# Fitting an antibody to a nucleoside phosphorylase

An exposed tryptophan surrounded by charged side chains poses an awkward chemical problem. A binder has to cover the greasy ring without stranding nearby charges and backbone groups away from water. Such a site lies on the pyrimidine/purine nucleoside phosphorylase of Leptonema illini, and here the binder was an antibody Fv.

Target: MEHFDNVRLVPKANIYDGGKCVSHTFYSEDWKKKTAGVMFPATHHFNTEEPERMDVIEGQCRVRLAGETDWKEYQKGEFFDVPGHSSFDIEIIETMHYICHFG

Starting antibody: VH: EVQLLESGGGLVQPGGSLRLSCAASGFTFSDSMLSWVRQAPGKGLEWVSAINVFFDKIYYADSVKGRFTISRDNSKNTLYLQMNSLRAEDTAVYYCAKHKETSTTIAFWGQGTLVTVSS VL: DIQMTQSPSSLSASVGDRVTITCRASQSIWSYLNWYQQKPGKAPKLLIYAASTLQSGVPSRFSGSGSGTDFTLTISSLQPEDFATYYCQQDFSMSLTFGQGTKVEIK

Predicted starting complex, target first:
């Protein structure tokens, strides 16, 4: 597994849904924003400002983007994209470790 | 209020050297990312170089690699561009620019300083 | 380097018109696309960043859209002060590149 070297890590965690989603924001050397996080089994709803790519590092989920009726499943090694100024629902089937890329 | 003030432009012969300065204020210089962007008379914008001051990470456009050196003095909140082996195509207005906080986006620009490379 | 191609190179329009400028990247730049306005003798001004986010203080008649390789700047109702040259610029790669510019003239 690759790791991130030379980052600026924000120590204060981002906590959602009573602690069922937790992440830390960090920045690479070119100031690209990312979060590293964990989502525990639950269904979550998130709004986006910037477009996001969610890399699934471990676990399993299903995702329904705004305006869609069907859920799509994702597991380790897969990713999904969410448009900016939008939203998505995500159901965590198995505790999910993820990297979120913004932009 | 972000302020950027370029200086050091002028007339120089081909093969010569010139050092540009950009005096900065209104933000935490040591946490910033700064760029030089140039514009030849009547032409479009061309990015030249950037420094992420926090990481001490430096980037150059291919057209200036080996000839230009970006640097800074954190104690003076000043960005520099040392330009060596100048060519006619380096003639341009040179802008000092600041990226948004912890962002790739150039958001603030100085007024520019004119560099003319001519015999 | 990532090449940025704008269309059109220039246009002429009346006050109140909807104006559309396009920008194409030679490879996907995700949404790392900025739009700048430049008036003669002045430094550029940021209008839109991250493809669609309006910079603070910029009038809401300006909007941006697109992702990947194809991007659009729209001025919903052209005003006399919008006479300027507009540039797209990618910041996906730290070899930053600008489009060639689009000059907008008011009839």
């Amino acid at each position: 597994m690759e790791h991130f070297d030379n980052v600026r890590l924000v120590p204060k965690a981002n906590i959602y849904d009573g602690g069922k989603c937790v992440s830390h924001t960090f920045y690479s050397e070119d100031w690209k924003k990312k979060t590293a996080g964990v989502m525990f089994p639950a269904t979550h709803h998130f709004n986006t400002e910037e477009p996001e790519r969610m890399d699934v590092i471990e676990g399993q989920c299903r995702v329904r983007l705004a305006g869609e009726t069907d859920w799509k499943e994702y597991q380790k090694g897969e990713f999904f994209d969410v448009p900016g100024h939008s939203s998505f629902d995500i159901e965590i089937i198995e505790t999910m470790h993820y990297i979120c890329h913004f932009g | 209020e972000v302020q950027l003030l370029e200086s050091g432009g002028g007339l120089v012969q081909p093969g010569g050297s010139l050092r540009l300065s950009c005096a900065a204020s209104g933000f935490t210089f040591s946490d910033s990312m700064l760029s030089w962007v140039r514009q030849a008379p009547g032409k479009g914008l061309e990015w030249v170089s950037a420094i992420n001051v926090f990481f001490d990470k430096i980037y150059y456009a291919d057209s200036v690699k080996g000839r230009f050196t970006i640097s800074r003095d954190n104690s003076k909140n000043t960005l520099y561009l040392q330009m060596n082996s100048l060519r006619a195509e380096d003639t341009a207005v040179y802008y000092c620019a600041k990226h948004k906080e912890t962002s790739t986006t150039i958001a603030f620009w100085g007024q520019g300083t004119l560099v003319t490379v001519s015999s | 380097d990532i090449q940025m191609t704008q269309s059109p190179s220039s246009l002429s329009a009346s006050v109140g018109d909807r104006v559309t400028i396009t920008c194409r990247a030679s490879q996907s730049i995700w949404s790392y696309l900025n739009w700048y306005q430049q008036k003669p003798g002045k430094a550029p001004k940021l209008l839109i960043y991250a493809a669609s986010t309006l910079q603070s203080g910029v009038p809401s008649r300006f909007s941006g859209s697109g992702s990947g390789t194809d991007f659009t700047l729209t001025i919903s109702s052209l005003q006399p002060e919008d006479f300027a040259t507009y540039y797209c610029q990618q910041d996906f790669s730290m070899s930053l590149t600008f489009g060639q510019g689009t000059k907008v003239e008011i009839k």

Residues are numbered sequentially along each chain, without an antibody numbering scheme. All structures and binding outcomes were computed, and none was measured. Each step was made on the best design so far, the current lead, and compared with it.

## 1. Heavy-chain F55I, light-chain Y32T

Heavy-chain Phe55 lay against target Asn6, Val7, Arg8, Ser28, Glu29 and Trp31. Light-chain Tyr32 touched target Lys32 and Gly103 and hydrogen-bonded to the target's Phe102 backbone.

The predicted binding call was a large loss. No reliable pose emerged, perhaps because small branched side chains could not cover the same ground as rings.

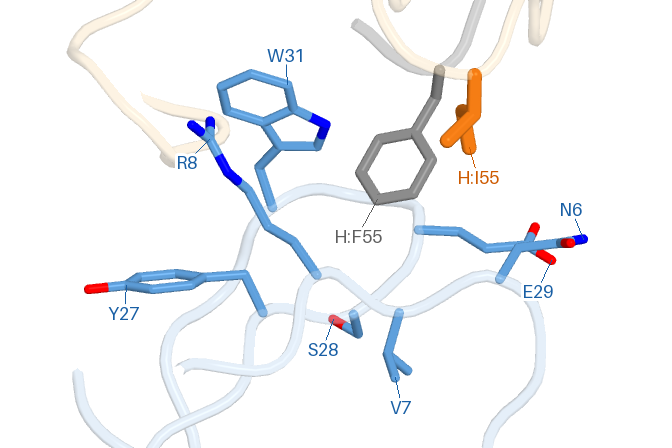
Heavy-chain F55I near target Arg8, Glu29 and Trp31, with the old side chain gray, the new one orange and target residues blue. Throughout, dashed lines are the polar contacts of just the one model drawn; the text goes by what most predictions agree on, which may be fewer bonds.

## 2. Heavy-chain F54Y and F55Y, light-chain F92D

Heavy-chain Phe54 covered target Arg8 and Trp31 alongside Phe55. The backbone of light-chain Phe92 hydrogen-bonded to target Lys32.

With these replacements, recognition was expected to deteriorate. Heavy-chain Tyr55 bonded to the target's Asn6 and Arg8 backbone, and light-chain Asp92 added a salt bridge to target Lys32. However, heavy-chain Tyr54 left target Trp31, and heavy-chain Asn52 lost its bond to target Glu29. The new polar contacts apparently did not repay the disturbed fit.

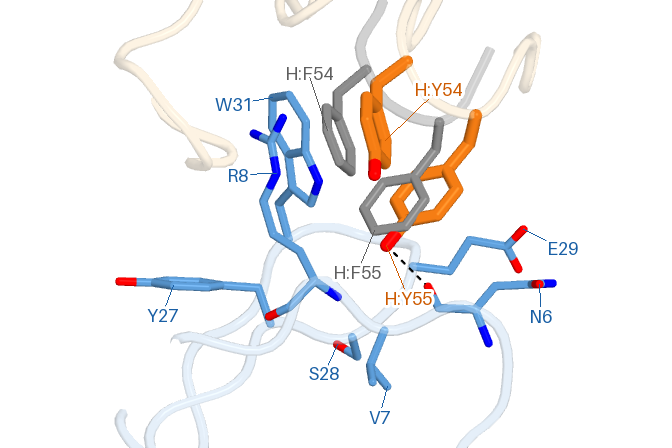
Heavy-chain F54Y and F55Y beside target Asn6, Arg8 and Trp31.

## 3. Heavy-chain F55E, Y59R and T102K

Besides the broadly packed Phe55, this step replaced Tyr59, which grazed target Glu29 and Asp30, and Thr102, which touched target Tyr27 and Trp31.

The modelled effect on affinity was strongly detrimental. The complex could not be placed with confidence; charges probably suited these packing positions poorly.

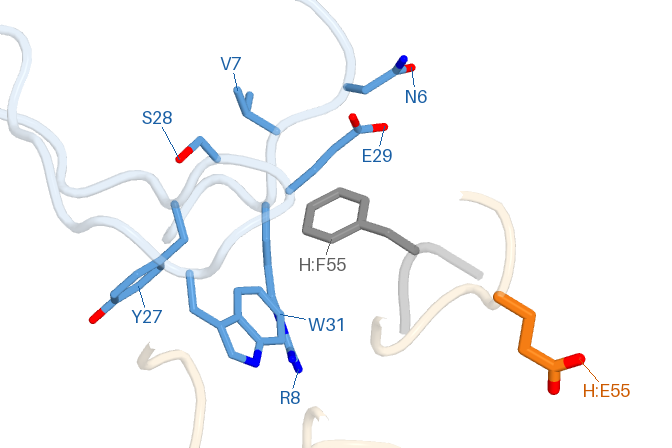
Heavy-chain F55E overlaid on the earlier pose, near target Arg8, Glu29 and Trp31.

## 4. Heavy-chain T104I, light-chain Y32D and M94F

Heavy-chain Thr104 brushed target Asp30, Trp31 and Lys32. Light-chain Tyr32 held the target's C-terminal end, and light-chain Met94 rested on target Asp30.

Compared with the current lead, the variant was predicted to bind far more loosely. It had no dependable pose, leaving the loss of the tyrosine as a plausible but unconfirmed cause.

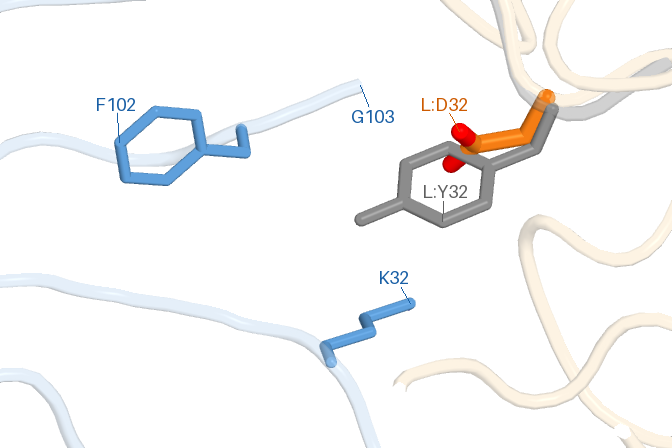
Light-chain Y32D overlaid on the earlier pose, beside target Lys32, Phe102 and Gly103.

## 5. Heavy-chain T102L, light-chain D91Y

Heavy-chain Thr102 sat against target Tyr27 and Trp31, while light-chain Asp91 only skimmed target Lys32.

The pair was computed to enhance affinity and became the current lead. Heavy-chain Leu102 kept both aromatic neighbors and reached target Arg8, plausibly burying more nonpolar surface. The backbone of light-chain Tyr91 bonded to target Lys32, and heavy-chain Thr104 to the target's Asp30 backbone, although light-chain Ser31 and Ser52 lost hydrogen bonds. Either replacement could have driven the gain.

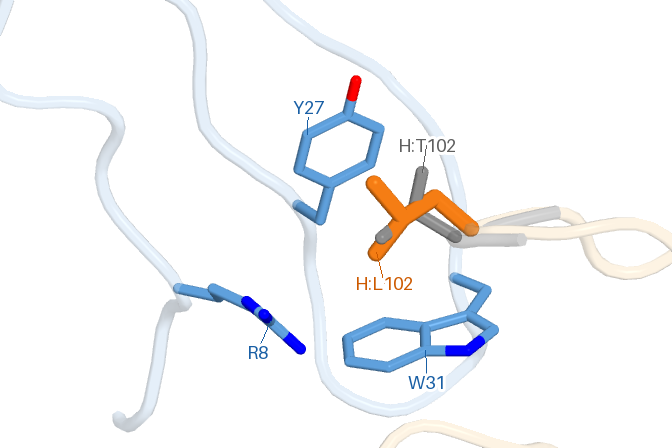
Heavy-chain T102L among target Arg8, Tyr27 and Trp31.

## 6. Heavy-chain F55T, light-chain Y32F and F92M

Heavy-chain Phe55 spanned the patch around target Trp31. Light-chain Tyr32 and Phe92 hydrogen-bonded to target Phe102 and Lys32, respectively.

Per the model, these changes probably lowered affinity a great deal. Heavy-chain Thr55 merely grazed target Asn6 and Glu29. Light-chain Met92 kept the backbone bond, but light-chain Phe32, lacking a hydroxyl, lost its bond to the target. Both the missing ring and the missing hydroxyl were likely costs.

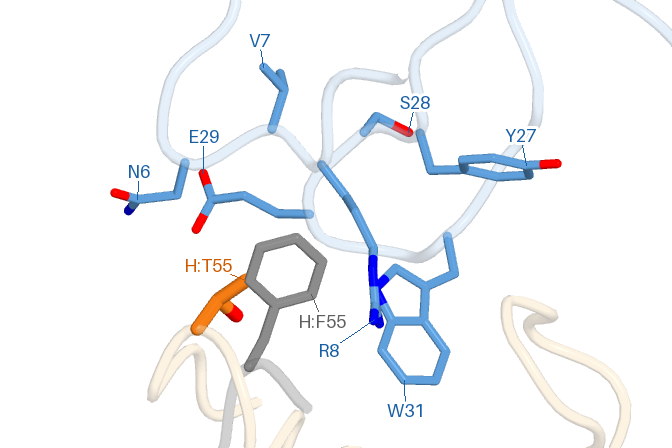
Heavy-chain F55T near target Asn6, Glu29 and Trp31.

## 7. Heavy-chain D56N, light-chain S52T and F92Y

Heavy-chain Asp56 had no lasting target contact. Light-chain Ser52 brushed target His85, and the light-chain Phe92 backbone bonded to target Lys32.

The computed call was a gain, and all three replacements were carried forward. Light-chain Thr52 lightly touched target Pro51, Gly84 and His85, and little else changed. The contacts did not explain the improvement.

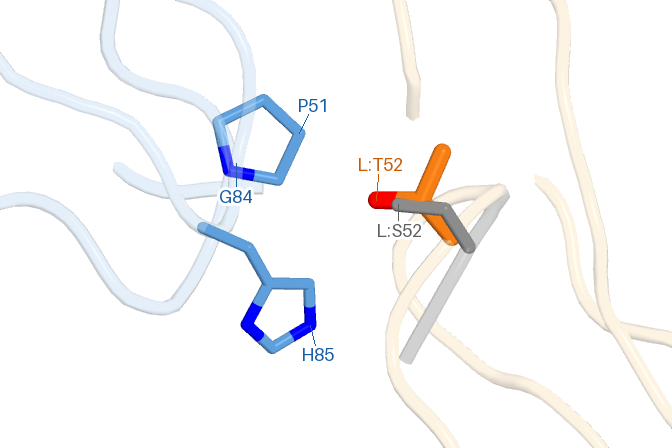
Light-chain S52T beside target Pro51, Gly84 and His85.

## 8. Heavy-chain F54L and L102I, light-chain Y32F

Heavy-chain Phe54 and Leu102 both touched target Arg8 and Trp31, with Leu102 also meeting target Tyr27. Light-chain Tyr32 bonded to the target's Phe102 backbone.

Recognition was predicted to deteriorate sharply. Heavy-chain Ile102 kept its neighbors, but heavy-chain Leu54 and Phe55 lost target Arg8, as did the salt bridge from heavy-chain Asp31. Light-chain Phe32 again lacked the hydrogen bond. These conservative-looking changes seemed to loosen both ends of the interface.

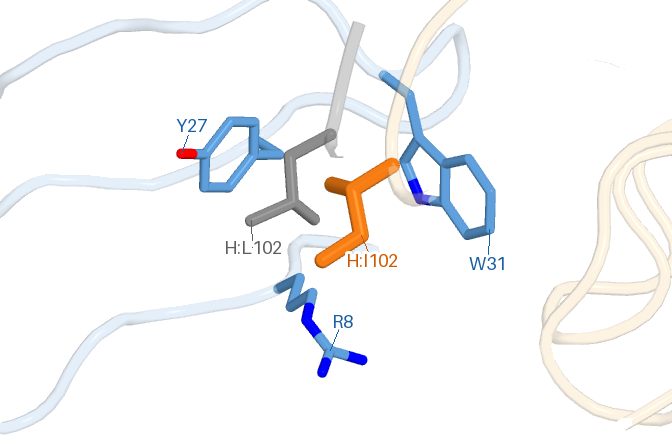
Heavy-chain L102I among target Arg8, Tyr27 and Trp31.

## 9. Heavy-chain F54I and S103T

Heavy-chain Phe54 bridged target Arg8 and Trp31, and heavy-chain Ser103 just reached that tryptophan.

The expected effect on affinity was severely detrimental. Heavy-chain Thr103 remained peripheral, while Ile54 touched only target Trp31. Heavy-chain Phe55 also withdrew from target Arg8, Ser28 and Trp31, suggesting that the adjacent phenylalanines worked as a unit.

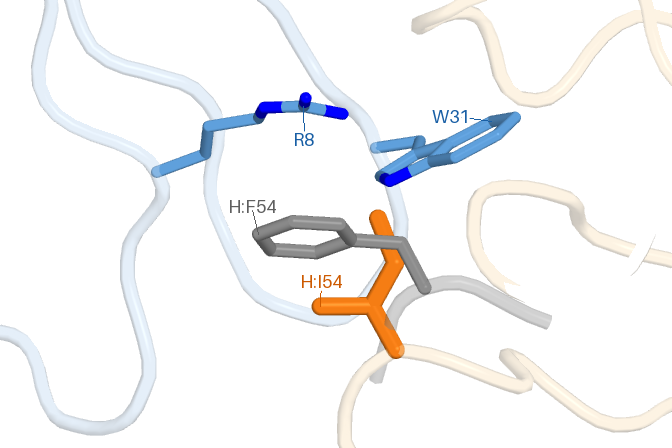
Heavy-chain F54I beside target Arg8 and Trp31.

## 10. Heavy-chain I106L, light-chain T52S and Y91D

Heavy-chain Ile106 made no regular target contact. The light-chain replacements undid earlier ones: Thr52 skimmed target Pro51, Gly84 and His85, and the Tyr91 backbone bonded to target Lys32.

The model gave looser binding than for the current lead. Light-chain Asp91 lost the lysine, and heavy-chain Thr104 lost its bond to target Asp30. Both bonds had arrived in step 5, so the tyrosine may have helped position the loops.

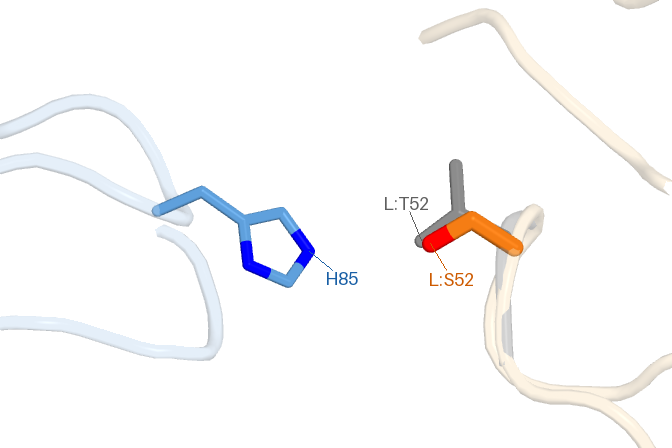
Light-chain T52S beside target His85, with the old binder overlaid on the new pose.

## 11. Heavy-chain F54L and F55H, light-chain Y91L

The heavy-chain phenylalanines shared target Arg8 and Trp31, while light-chain Tyr91 held target Lys32 through its backbone.

The combination was predicted to reduce affinity greatly. No credible pose was found. Histidine's smaller, polar ring may have been a poor stand-in for phenylalanine, but three positions changed at once.

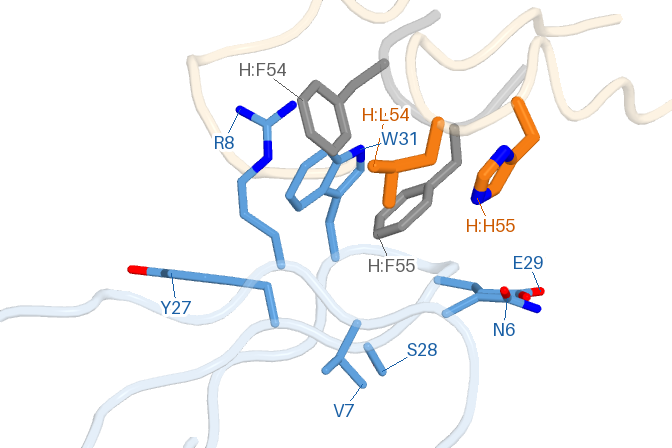
Heavy-chain F54L and F55H near target Arg8, Glu29 and Trp31.

## 12. Heavy-chain L102G and T104P, light-chain Y91D

Heavy-chain Leu102 lay against target Arg8, Tyr27 and Trp31. Heavy-chain Thr104 bonded to the target's Asp30 backbone, and light-chain Tyr91 to target Lys32.

According to the model, affinity probably fell steeply. Heavy-chain Gly102 kept only glancing contacts, heavy-chain Pro104 traded the hydrogen bond for contact with target Lys32, and light-chain Asp91 lost its bond. Removing the leucine side chain plausibly left the target's aromatic rings poorly covered.

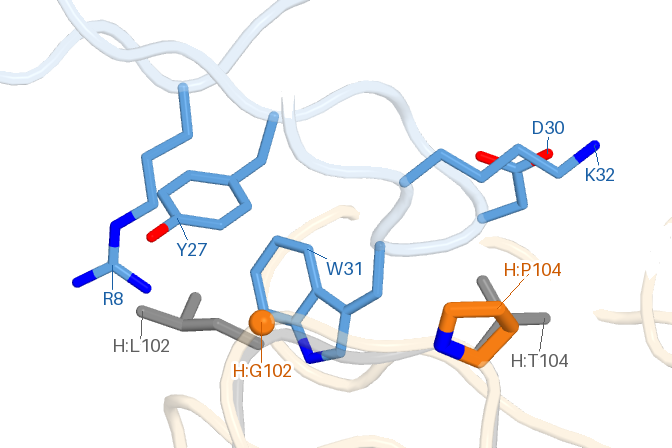
Heavy-chain L102G and T104P near target Tyr27, Asp30, Trp31 and Lys32.

## 13. Heavy-chain S32T, M33I and F55Y

Heavy-chain Ser32 grazed target Trp31, Met33 touched target Asp30 and Trp31, and Phe55 stretched across to target Asn6, Val7 and Arg8.

The predicted call was a large loss. Heavy-chain Ile33 gave up target Asp30. Heavy-chain Tyr55 bonded to the target's Asn6 backbone but packed less widely. As in step 2, heavy-chain Asn52 lost its bond to target Glu29, hinting that the added hydroxyl shifted the loop.

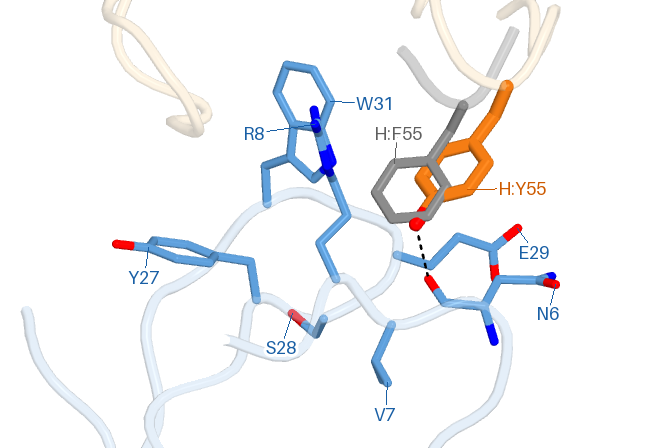
Heavy-chain F55Y beside target Asn6, Glu29 and Trp31.

## 14. Heavy-chain S30D and T104P, light-chain S31Y

Heavy-chain Ser30 had no persistent target contact, and heavy-chain Thr104 bonded to the target's Asp30 backbone. Light-chain Ser31 touched only target Pro51.

Recognition was expected to improve, making this the current lead. Light-chain Tyr31 spread over target Pro51, Glu52, Arg53, Phe102 and Gly103 and bonded to the target's Arg53 and His101 backbone, taking over some contacts from light-chain Trp30. Heavy-chain Pro104 settled against target Trp31 and Lys32, while heavy-chain Asp30 stayed uninvolved. The tyrosine was the likeliest contributor, though it was not tested alone.

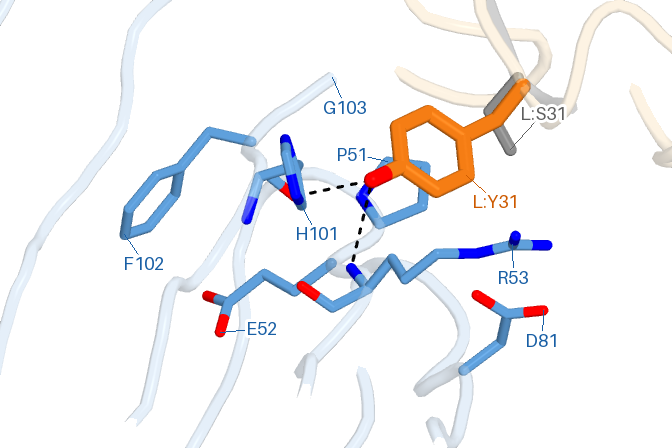
Light-chain S31Y among target Pro51, Glu52, Arg53, His101, Phe102 and Gly103.

## 15. Heavy-chain F54R and P104Y, light-chain Y31R

Heavy-chain Phe54 and Pro104 flanked target Trp31, also touching target Arg8 and Lys32, respectively. Light-chain Tyr31 filled the patch around target Arg53.

The computed effect on affinity was highly detrimental. No trustworthy pose remained. Each new arginine would have faced a target arginine, so repulsion may have compounded lost packing.

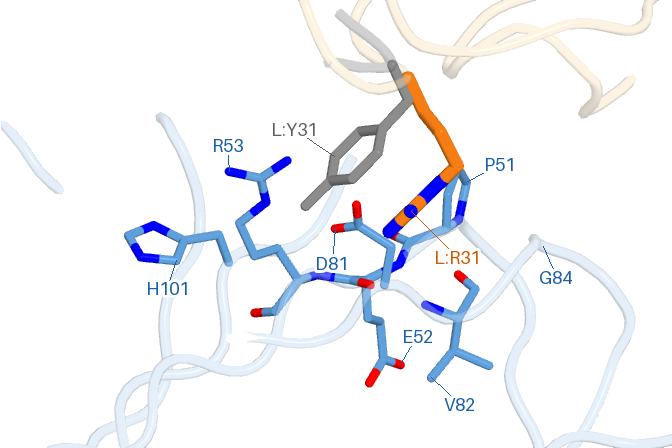
Light-chain Y31R overlaid on the earlier pose, near target Glu52, Arg53 and Asp81.

## 16. Heavy-chain K57S, light-chain Y49S and M94H

Heavy-chain Lys57 touched target Glu29. Light-chain Tyr49, in the framework, touched target Glu50, and light-chain Met94 touched target Asp30.

Predicted binding was about equivalent, and the current lead stayed. Heavy-chain Ser57 and light-chain His94 hydrogen-bonded to their acidic neighbors, but light-chain Ser49 lost contact, and heavy-chain Tyr59 lost a bond to target Glu29. Gains and losses may have cancelled.

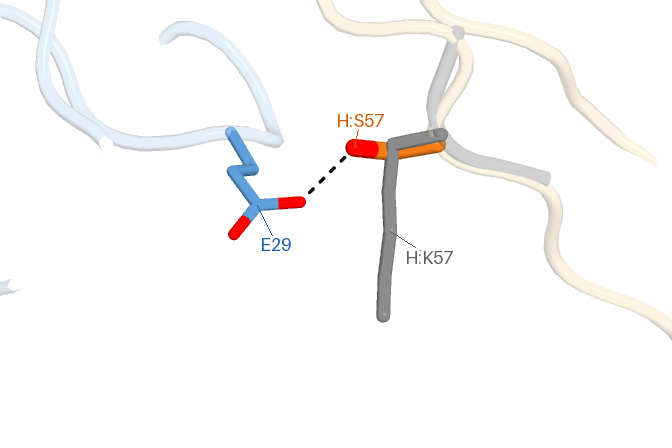
Heavy-chain K57S beside target Glu29.

## 17. Heavy-chain N52Y and Y59G

Both heavy-chain Asn52 and Tyr59 hydrogen-bonded to the target's Glu29 backbone, and Asn52 also touched target Trp31.

The variant was modelled as strongly affinity-reducing. Heavy-chain Tyr52 rested on target Asp30 instead, and heavy-chain Gly59 made no steady contact. A new salt bridge from heavy-chain Lys57 to target Glu29 apparently could not replace the bonds to that loop's backbone.

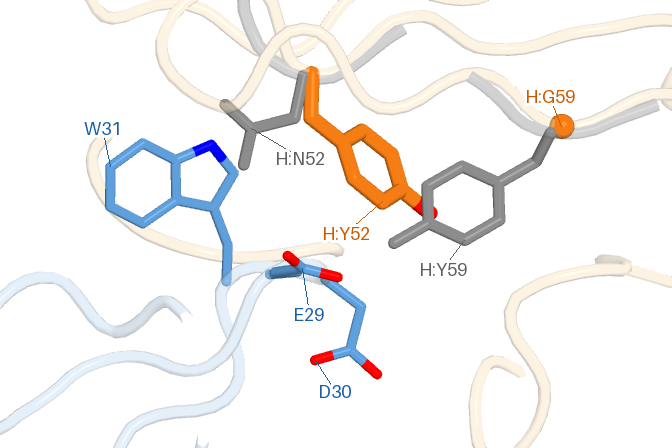
Heavy-chain N52Y and Y59G near target Glu29, Asp30 and Trp31.

## 18. Heavy-chain S103A, light-chain Y31H

Heavy-chain Ser103 brushed target Trp31. Light-chain Tyr31 packed broadly and bonded to the target's Arg53 and His101 backbone.

Per the model, these replacements probably cut affinity substantially. Heavy-chain Ala103 behaved much like serine, but light-chain His31 kept only target Pro51. Although light-chain Trp30 regained some ground, histidine seemed too short to do the tyrosine's job.

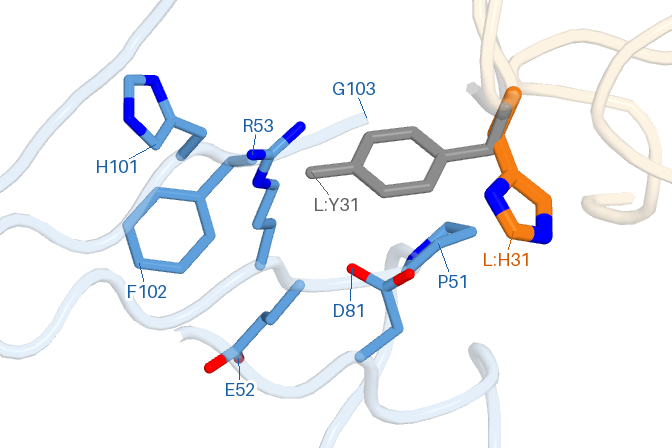
Light-chain Y31H near target Pro51, Arg53 and His101.

## The resulting design

The design from step 14 was the best overall, with a confidently modelled interface and far better predicted binding than the start. It carried heavy-chain S30D, D56N, T102L and T104P, and light-chain S31Y, S52T, D91Y and F92Y.

Final antibody: VH: EVQLLESGGGLVQPGGSLRLSCAASGFTFDDSMLSWVRQAPGKGLEWVSAINVFFNKIYYADSVKGRFTISRDNSKNTLYLQMNSLRAEDTAVYYCAKHKELSPTIAFWGQGTLVTVSS VL: DIQMTQSPSSLSASVGDRVTITCRASQSIWYYLNWYQQKPGKAPKLLIYAATTLQSGVPSRFSGSGSGTDFTLTISSLQPEDFATYYCQQYYSMSLTFGQGTKVEIK

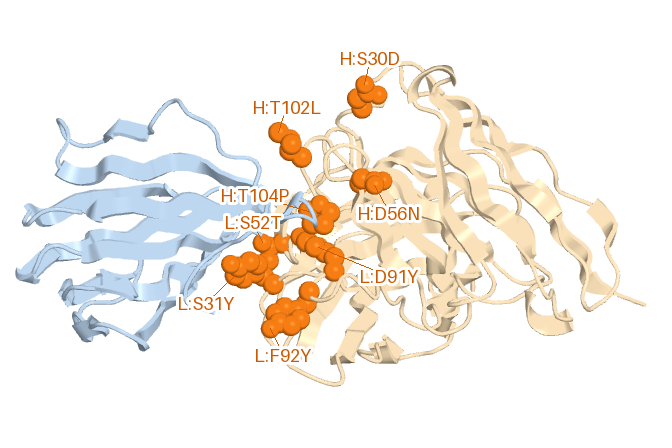
The final complex, with the target pale blue, the binder pale orange and side chains that differ from the start as orange spheres.

## What this target wants

Around target Arg8 and Trp31, the predictions favored nonpolar cover: phenylalanines at heavy-chain 54 and 55, leucine at heavy-chain 102, and, in that company, proline at heavy-chain 104. Polar anchors framed this patch, with heavy-chain Asp31 pairing with target Arg8, and heavy-chain Asn52 and Tyr59 holding the target's Glu29 backbone.

On the light chain, the predictions favored tyrosines at 31 and 32, which combined broad packing with hydrogen bonds to the backbone around target Arg53 and the target's C-terminus. Tyrosines at light-chain 91 and 92 accompanied backbone bonds to target Lys32. Heavy-chain 57 and light-chain 49 and 94 appeared more forgiving.

Because replacements always came in groups, these preferences remain inferences. The predictions argued against shrinking or charging the central rings, adding hydroxyls to the heavy-chain phenylalanines, removing the hydroxyl of light-chain Tyr32, and trading close packing or backbone bonds for a salt bridge.